# Designing a Minibinder for a Providencia Tail Fiber Assembly Protein

The starting design is a 77-residue minibinder that lays its second helix and a long loop against the target, a tail fiber assembly protein from Providencia, or possibly one domain of it. Every structure and binding effect described here is computed, and however plausible, none has been measured.

Target sequence: MTYFYSASFNSFYPSELKEDYVEAGTFPDDSVLVDDDVFLEFSQSIEGKIRVAGKNGFPKWANQPAPSKKELIEQAENEKQQRLIEAESHITILERKVKLGMATESDLNRLTEWEMYSVRVADTDTSFAPDVNWSEKPSDHQVQVT

Starting binder sequence: MEEIRKAFERLKNATPEQVADAFYEFAAALLREARERKKAGTKPSPEERRELEEMIRIIRKKYPNHGPIPLPPVDAL

A model of the two together, with the target as the first chain:
């Protein structure tokens, strides 16, 4: 219930675990006991805010900083992988329909669309993140003229 | 290691309201394992070390600057 706050690590150390952190050699020298209200407020996740160490050695809220170039590229690579996984899930089901003789003409068209999308996503250059040209996902609407 | 895996899954799947308690349990499980290994004079196997590093990497990526309760480093185990 009671916590220490370390400004150098911007973290709360439960008093119940203090001895364990000390034994592990990871209890900071600058730790100060804080009121439970401080922990309850600053352990929350608030959109657009990040907890930072204040000059007085207590936590405060600040605006979330802009991502670094490296972080932006990593985020773009993660999005790329998510898009590839989604495409594969659609392709796998549509291929199964073809194999079982259950595919409609619409299913064959959708299979081609997802395959083309997958190739374009795989070829997408993320090195200029956040300026990444993501290919448009195939529509959920059937493209069929009857 | 089972206690650590259980606490890892709870923290990985925690809702915003559960995060603080789940961090506490994961940190406590790691610290408890470190104490038991120190008493036994043992270290994690290479496979166990890779598993622990991966768990911590996943959690630190998910909660980079706002995990309220710190995790001990794998080297402390």
């Amino acid at each position: 219930m009671t916590y220490f706050y370390s400004a150098s690590f911007n973290s709360f150390y439960p008093s119940e675990l203090k001895e364990d952190y000390v034994e592990a050699g990871t209890f900071p020298d600058d730790s100060v006991l804080v009121d439970d209200d401080v922990f309850l407020e600053f352990s929350q996740s608030i959109e657009g805010k990040i907890r930072v160490a204040g000059k007085n050695g207590f936590p405060k809220w600040a605006n979330q900083p802009a991502p670094s170039k490296k972080e932006l590229i990593e985020q773009a690579e993660n999005e790329k992988q998510q898009r590839l996984i989604e495409a594969e899930s659609h392709i796998t089901i549509l291929e199964r329909k073809v194999k079982l003789g259950m595919a409609t003409e619409s299913d064959l068209n959708r299979l081609t669309e997802w395959e083309m999308y997958s190739v374009r996503v795989a070829d997408t250059d993320t090195s200029f993140a956040p300026d990444v040209n993501w290919s448009e996902k195939p529509s959920d609407h059937q493209v069929q003229v009857t | 290691m089972e206690e650590i895996r259980k606490a890892f899954e709870r923290l990985k799947n925690a809702t915003p309201e559960q995060v603080a308690d789940a961090f506490y349990e994961f940190a406590a499980a790691l610290l408890r394992e470190a104490r038991e290994r120190k008493k036994a004079g043992t270290k994690p196997s290479p496979e166990e070390r890779r598993e622990l590093e991966e768990m911590i990497r996943i959690i630190r990526k998910k909660y980079p600057n706002h995990g309220p309760i710190p995790l001990p480093p794998v080297d402390a185990l």

Along the binder's second helix, Ala20 rests on the target's Phe39, while Tyr24, Ala28 and Leu31 gather around the target's Leu17. Binder Tyr24 also hydrogen-bonds to the target's Glu16, and binder Arg35 forms a salt bridge with its Asp20. In the binder's loop, Pro68, Ile69 and Pro70 run beside the target's strand from Ser11 to Pro14, and Pro73 lies on the target's Thr26.

Each step changes the binder and is compared with the reference, the best design up to that point.

## 1. Y24M

What happens when Tyr24, on the second helix, becomes methionine?

Predicted binding is much weaker, and the change is dropped. The tyrosine packs against the target's Pro14 and Leu17 and hydrogen-bonds to its Glu16. With methionine, the binder cannot be placed reliably, so its new contacts are unknown. A flexible, nonpolar chain probably replaces neither the flat ring nor its hydrogen bond.

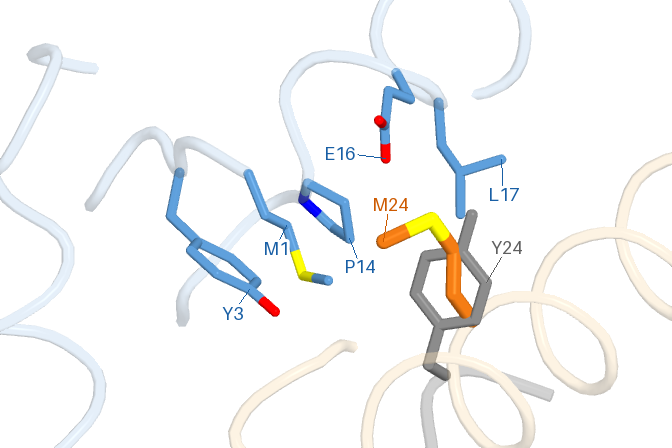
Y24M near the target's Pro14, Glu16 and Leu17, with the old side chain in gray, the new one in orange and target residues in blue. Throughout, dashed lines are the polar contacts of just the one model drawn; the discussion ignores those that don't recur across predictions.

## 2. L31I

How does the design respond to isoleucine in place of Leu31, further along that helix?

L31I is predicted to impair binding severely, so leucine stays. Leu31 sits against the target's Leu17, Asp20 and Tyr21, whereas the variant yields no trustworthy binding arrangement. The two side chains are equally large and similarly hydrophobic, which points to shape. Isoleucine branches next to the backbone and may not reach into the same space.

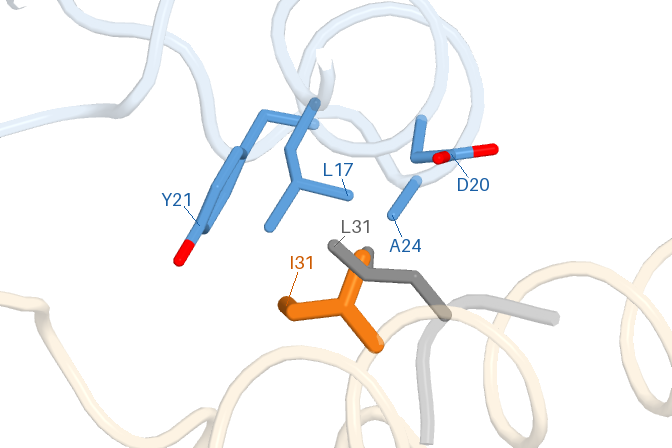
L31I with the target's Leu17, Asp20, Tyr21 and Ala24.

## 3. A27T

What does threonine do at position 27 of the second helix?

The variant is predicted to bind more weakly and is set aside. Ala27 only grazes the target's Tyr21, and threonine lightly touches both Tyr21 and Leu17. The contacts alone do not explain the loss, but threonine suits a helix less well than alanine and may crowd this hydrophobic spot.

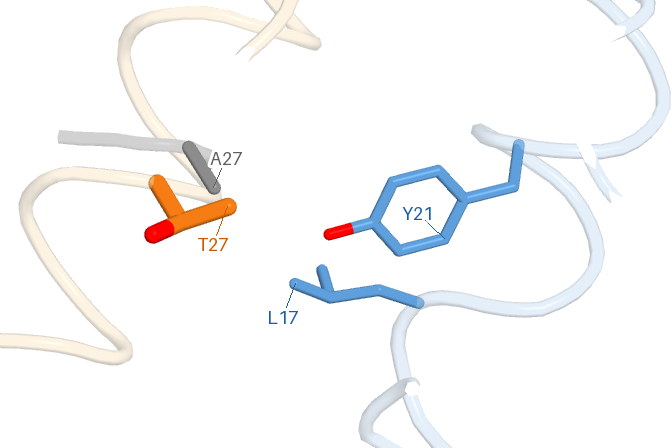
A27T beside the target's Leu17 and Tyr21.

## 4. L31D and R35S

What follows when Leu31 becomes aspartate and Arg35 becomes serine, one helical turn apart?

Predicted binding is weaker, and neither change is kept. The binder adopts a different pose. Leucine's packing on the target's Leu17, Asp20 and Tyr21 gives way to a negative charge near Asp20, itself negative. Serine makes no lasting contact, where arginine had a salt bridge to the target's Asp20 and packed on its Glu23. Either change could be responsible.

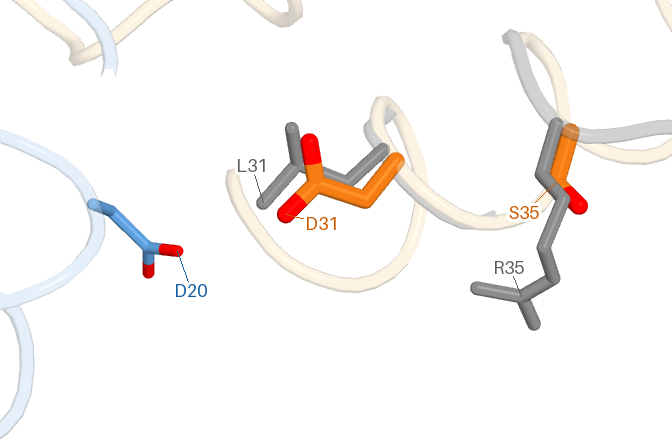
L31D and R35S with the target's Asp20, the old binder laid onto the new pose.

## 5. A76T

Does it matter if Ala76, near the binder's C-terminus, becomes threonine?

Predicted binding is about the same, and the reference stands. Alanine brushes the target's Ala24, and threonine brushes both Ala24 and Thr26. This position appears too peripheral for a slightly larger side chain to count.

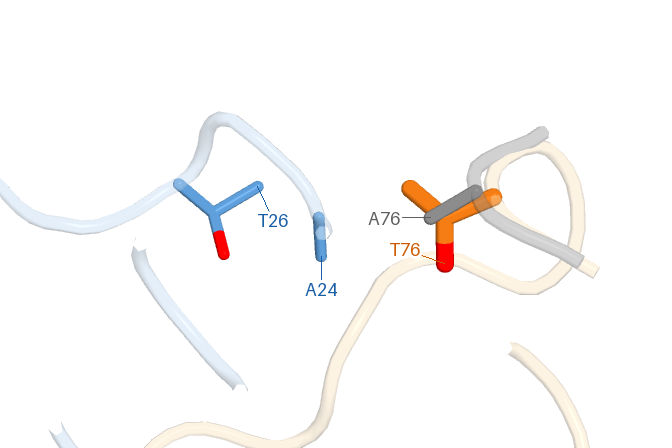
A76T near the target's Ala24 and Thr26.

## 6. K38E and P68D

How does the binder fare with glutamate for Lys38 on the second helix and aspartate for Pro68 in the loop?

Together they are predicted to impair binding, and both are dropped. In the reference, Lys38 just reaches the target's Glu23, while Pro68 packs on the target's Ser43 and makes a backbone hydrogen bond with its Phe12. The variant's placement is too uncertain to give contacts. Glutamate might repel the target's Glu23, or aspartate might be a poor fit for proline's site, but this step cannot separate the two.

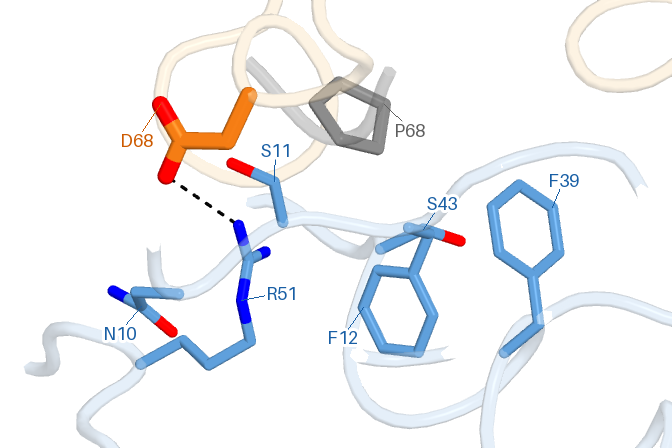
P68D with the target's Phe12, Phe39, Ser43 and Arg51.

## 7. K61Q

What is the effect of exchanging Lys61, on the third helix, for glutamine?

K61Q leaves predicted binding essentially unchanged and is not adopted. Neither residue holds a consistent contact with the target, so removing this charge seems to make little difference to the interface.

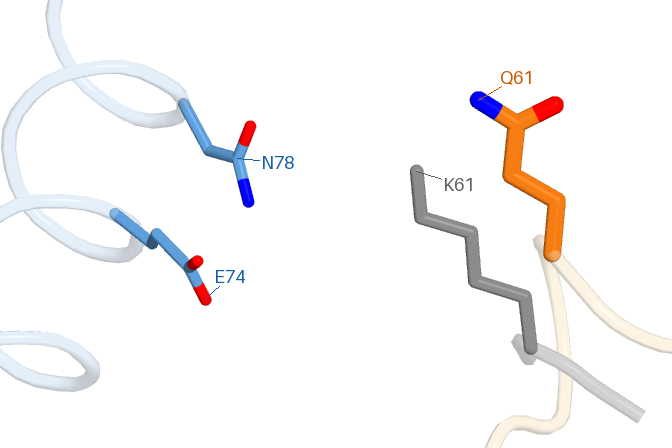
K61Q with the target's Glu74 and Asn78.

## 8. P68V and A76S

What comes of valine at position 68 and serine at position 76, both in the loop?

The pair is predicted to bind about as tightly as the reference, which stays in place. Valine keeps proline's backbone hydrogen bond to the target's Phe12 and its packing on Ser43, and also reaches the target's Phe39. Serine skims the target's Ala24, as alanine does. Binder Gly67 gains a backbone hydrogen bond to the target's Ser11. The added contacts bring no net benefit, though they suggest that the loop can dock without proline at 68.

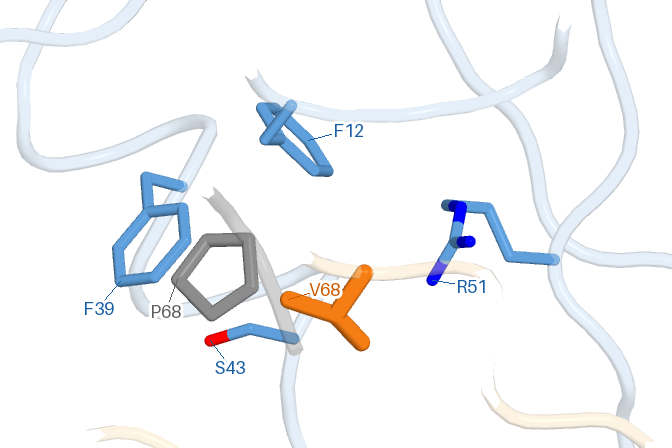
P68V among the target's Phe12, Phe39, Ser43 and Arg51.

## 9. R35E

What if Arg35, on the second helix, has its charge reversed?

Predicted binding is weaker with R35E, so arginine remains. The salt bridge to the target's Asp20 and the packing on its Glu23 both disappear, and glutamate finds no stable partner. Since both target residues are acidic, a positive charge is probably what suits this position.

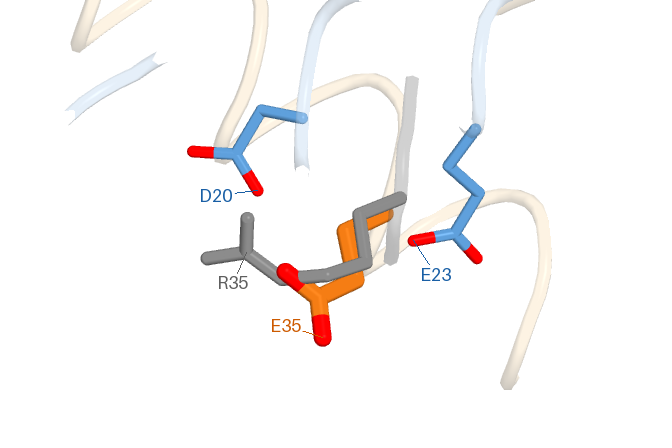
R35E with the target's Asp20 and Glu23.

## 10. P70A

How does replacing the loop's Pro70 with alanine affect the design?

The variant is predicted to bind far more tightly and becomes the reference. Proline packs on the target's Ser11, Tyr13 and Tyr21, and its backbone hydrogen-bonds to Tyr21. Alanine gives up the Ser11 contact, keeps the rest and adds a backbone-to-backbone hydrogen bond with the target's Phe12.

Proline's ring closes onto its own backbone nitrogen, leaving no hydrogen to donate. Alanine has that hydrogen, which likely lets the loop pair more fully with the edge of the target's strand.

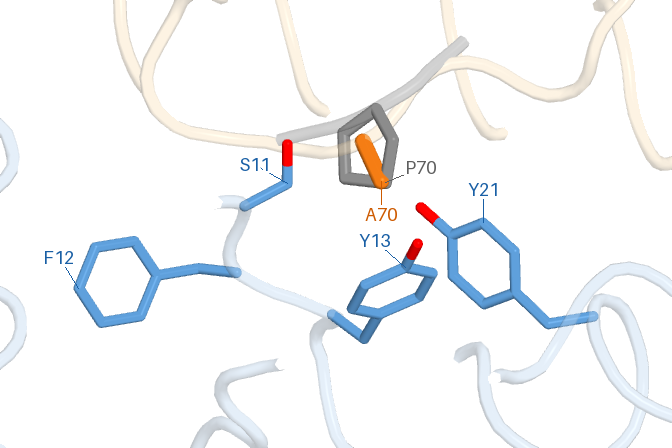
P70A beside the target's Ser11, Phe12, Tyr13 and Tyr21.

## 11. Y63F and H66K

What happens when Tyr63 becomes phenylalanine and His66 becomes lysine, earlier in the loop?

The two changes are predicted to improve binding, and both join P70A in the new reference. Position 63 has no persistent target contact before or after, and lysine loses histidine's faint touch on the target's Ser11. The gains lie elsewhere. Binder Asn65 leaves the target's Ile50 to pack on Arg51 and hydrogen-bond to its backbone, and binder Ala20 packs on the target's Phe39, as it does in the starting design. The effect may come from a resettling of the loop, and neither change can be credited alone.

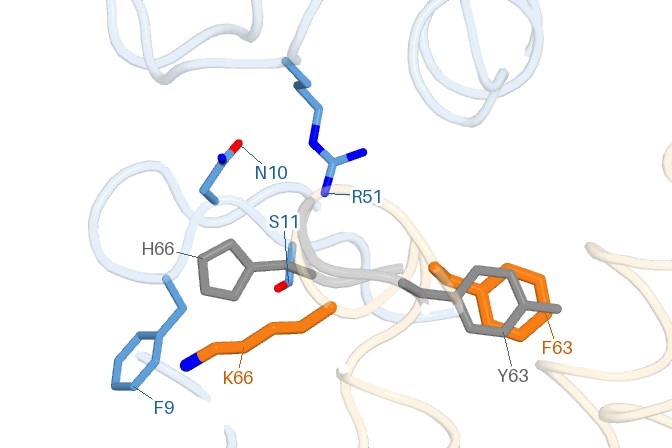
H66K and Y63F with the target's Phe9, Asn10, Ser11 and Arg51.

## 12. R35K

How does lysine compare with arginine at position 35?

Predicted binding hardly moves, and the reference keeps arginine. Arg35 now forms salt bridges with the target's Asp20 and Glu23, while lysine pairs only with Asp20. Set beside the glutamate result, this suggests that a positive charge near the target's Asp20 matters more than which residue supplies it.

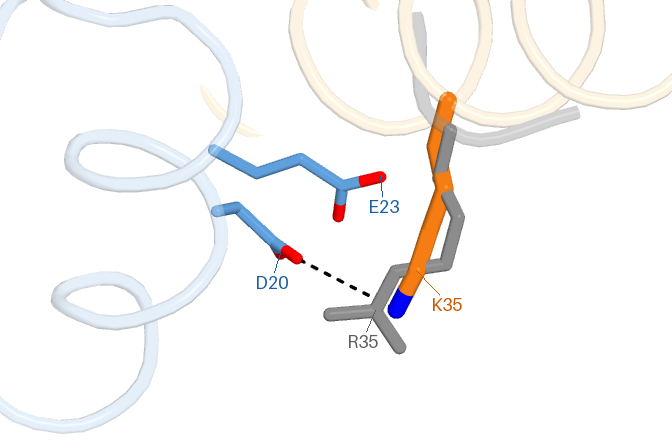
R35K with the target's Asp20 and Glu23.

## 13. K38I

What does isoleucine do in place of Lys38 on the second helix?

K38I is predicted neither to improve nor to impair binding appreciably, and it is not retained. Lysine's glancing contact with the target's Glu23 becomes real packing. A hydrophobic side chain probably gains little from lying against a charged residue at the rim of the site.

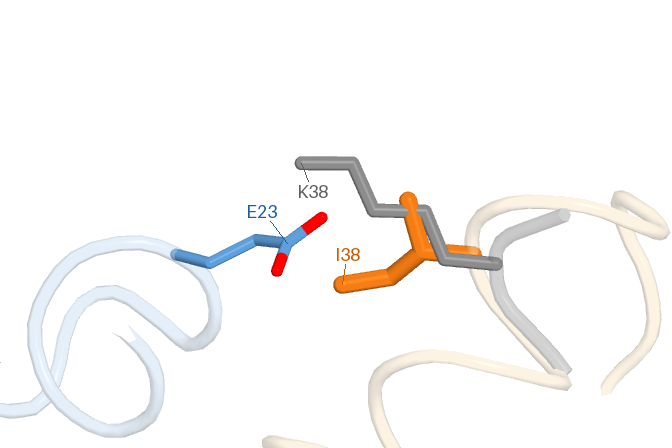
K38I beside the target's Glu23.

## 14. Y24H

What is the result of putting histidine at position 24?

The variant's predicted binding is on a par with the reference, which is unchanged. Like tyrosine in the current reference, histidine packs on the target's Met1, Pro14 and Leu17 and hydrogen-bonds to its Glu16. It also packs on Glu16, while binder Ile69 loses contact with the target's Tyr3. Tyrosine and histidine both offer a flat ring and a hydrogen-bond donor, which may be what methionine lacks in step 1.

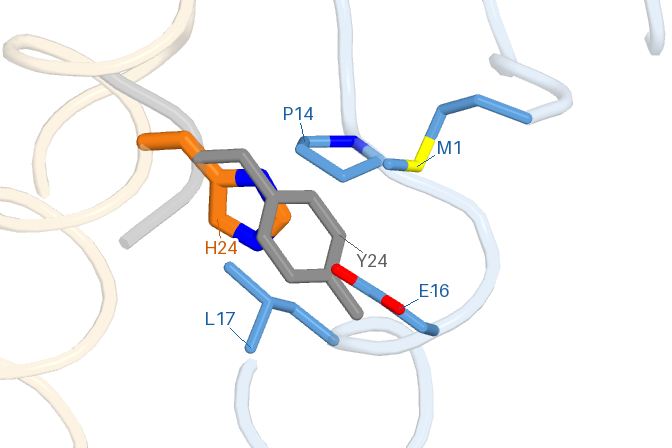
Y24H with the target's Met1, Pro14, Glu16 and Leu17.

## 15. K38L

How does the design fare when Lys38 becomes leucine?

There is no clear shift in predicted binding, so lysine stays. Leucine packs on the target's Glu23, which lysine only brushes. Leucine and isoleucine behave alike here, so this position appears far less sensitive to branching than position 31.

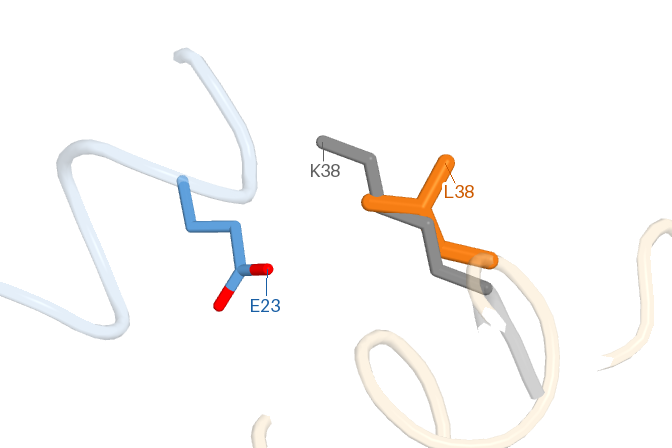
K38L beside the target's Glu23.

## 16. A27P and L31A

What follows from proline at position 27 and alanine at position 31, both within the second helix?

Predicted binding is far weaker, and the pair is discarded. Proline loses alanine's light contact with the target's Tyr21. Where Leu31 packs on the target's Leu17, Asp20 and Tyr21, alanine only grazes Met1 and Leu17. The binder also shifts. Its Tyr24 moves from the target's Met1 and Pro14 to Phe39, its Ala20 leaves Phe39, and its Arg35 gains a salt bridge with the target's Glu16. Proline may distort the helix and alanine may leave a hollow, but their shares in the loss are unknown.

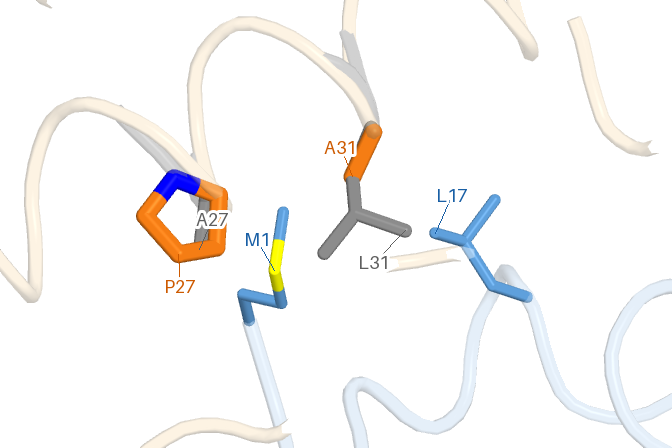
L31A and A27P with the target's Met1 and Leu17, the old binder laid onto the new pose.

## 17. P64K

What happens if the loop's Pro64 becomes lysine?

The variant is predicted to bind much as the reference does and is not carried forward. A marginal contact with the target's Ser45 is traded for one with the target's Gln64. Binder Asn65 loses its packing and hydrogen bond with the target's Arg51, but binder Lys66 gains a backbone hydrogen bond to that residue. The loss and gain may roughly cancel.

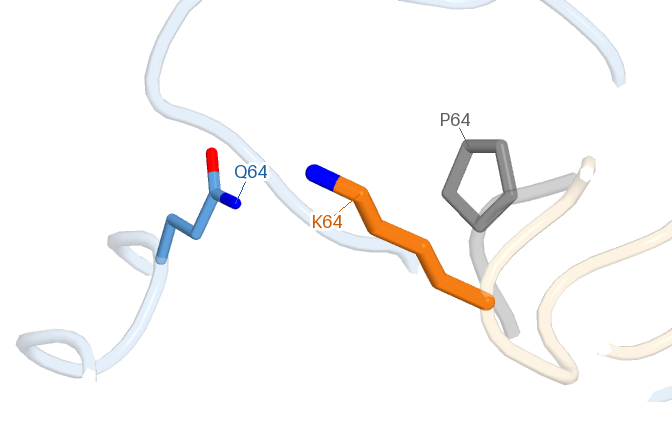
P64K with the target's Gln64, the old binder laid onto the new pose.

## 18. N65S

What is the effect of shortening the loop's Asn65 to serine?

N65S is predicted to impair binding, so asparagine is retained. Asparagine packs on the target's Arg51 and uses its side chain to hydrogen-bond to that residue's backbone. With serine, only a hydrogen bond from the binder's backbone links this position to Arg51. The shorter side chain probably cannot reach as the amide does.

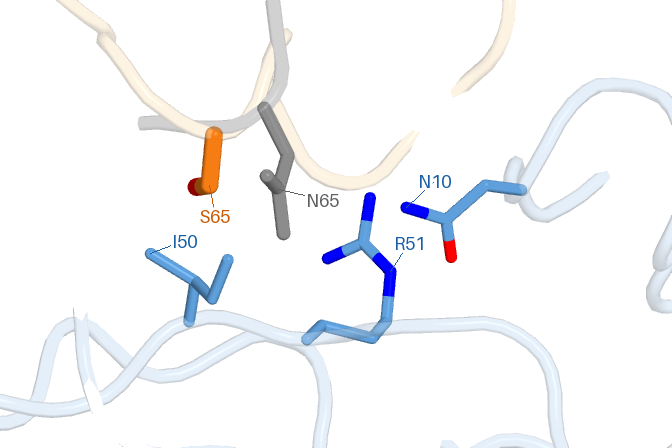
N65S near the target's Asn10, Ile50 and Arg51.

## 19. A27I

How does isoleucine fare in place of Ala27 on the second helix?

The design is predicted to bind much more weakly, and alanine stays. Isoleucine packs on the target's Tyr21, which alanine scarcely reaches. However, binder Ala20 comes off the target's Phe39, and binder Pro68 loses its backbone hydrogen bond with the target's Phe12. The extra bulk seems to wedge the partners apart, in keeping with the milder loss for the smaller threonine.

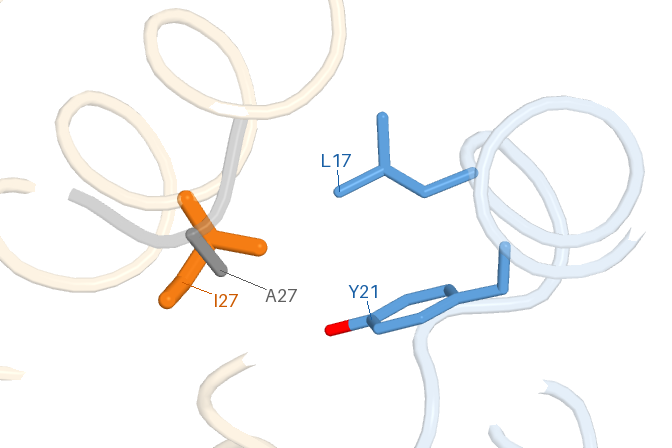
A27I beside the target's Leu17 and Tyr21.

## The final design

The best design is the reference from step 11, carrying Y63F, H66K and P70A. It is predicted to bind far more tightly than the starting design, and its interface is modelled with confidence.

Final binder sequence: MEEIRKAFERLKNATPEQVADAFYEFAAALLREARERKKAGTKPSPEERRELEEMIRIIRKKFPNKGPIALPPVDAL

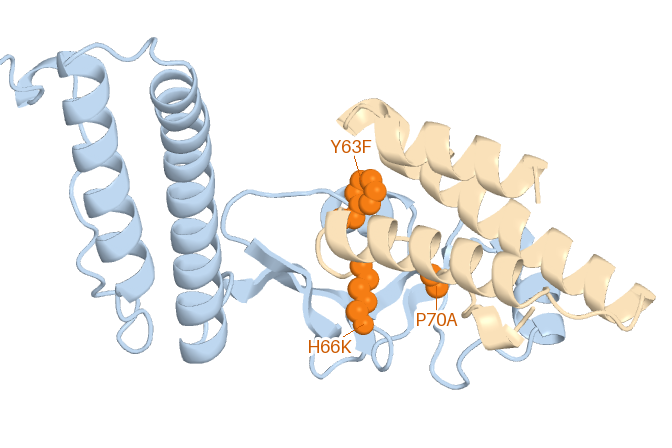
The whole final complex, with the target in pale blue, the binder in pale orange and the side chains that differ from the start as orange spheres.

## What this target wants from a binder

The predictions favor a helix fitted closely around the target's Leu17 and Tyr21. Binder position 24 does best with a ring that can hydrogen-bond to the target's Glu16, either tyrosine or histidine. Position 31 favors leucine, position 27 the small alanine, and position 35 an arginine or lysine facing the target's Asp20. Binder Ala20 and Ala28 add packing, though neither is varied here.

In the loop, the predictions favor a backbone that pairs with the target's Phe12 through binder positions 68 and 70, with alanine rather than proline at 70. Asparagine at 65, alongside Phe63 and Lys66, engages the target's Arg51. Binder Ile69, also untested, packs on the target's Tyr3, Pro14 and Phe39, and binder Pro73 on its Thr26.

The predictions argue against methionine at 24, added bulk at 27, isoleucine at 31, a negative charge at 35 and serine at 65. Hydrophobic residues at 38 and the changes tried at 61, 64 and 76 make little predicted difference. Extra contact is not enough by itself, and the largest predicted gain comes with a smaller side chain that frees the backbone to hydrogen-bond.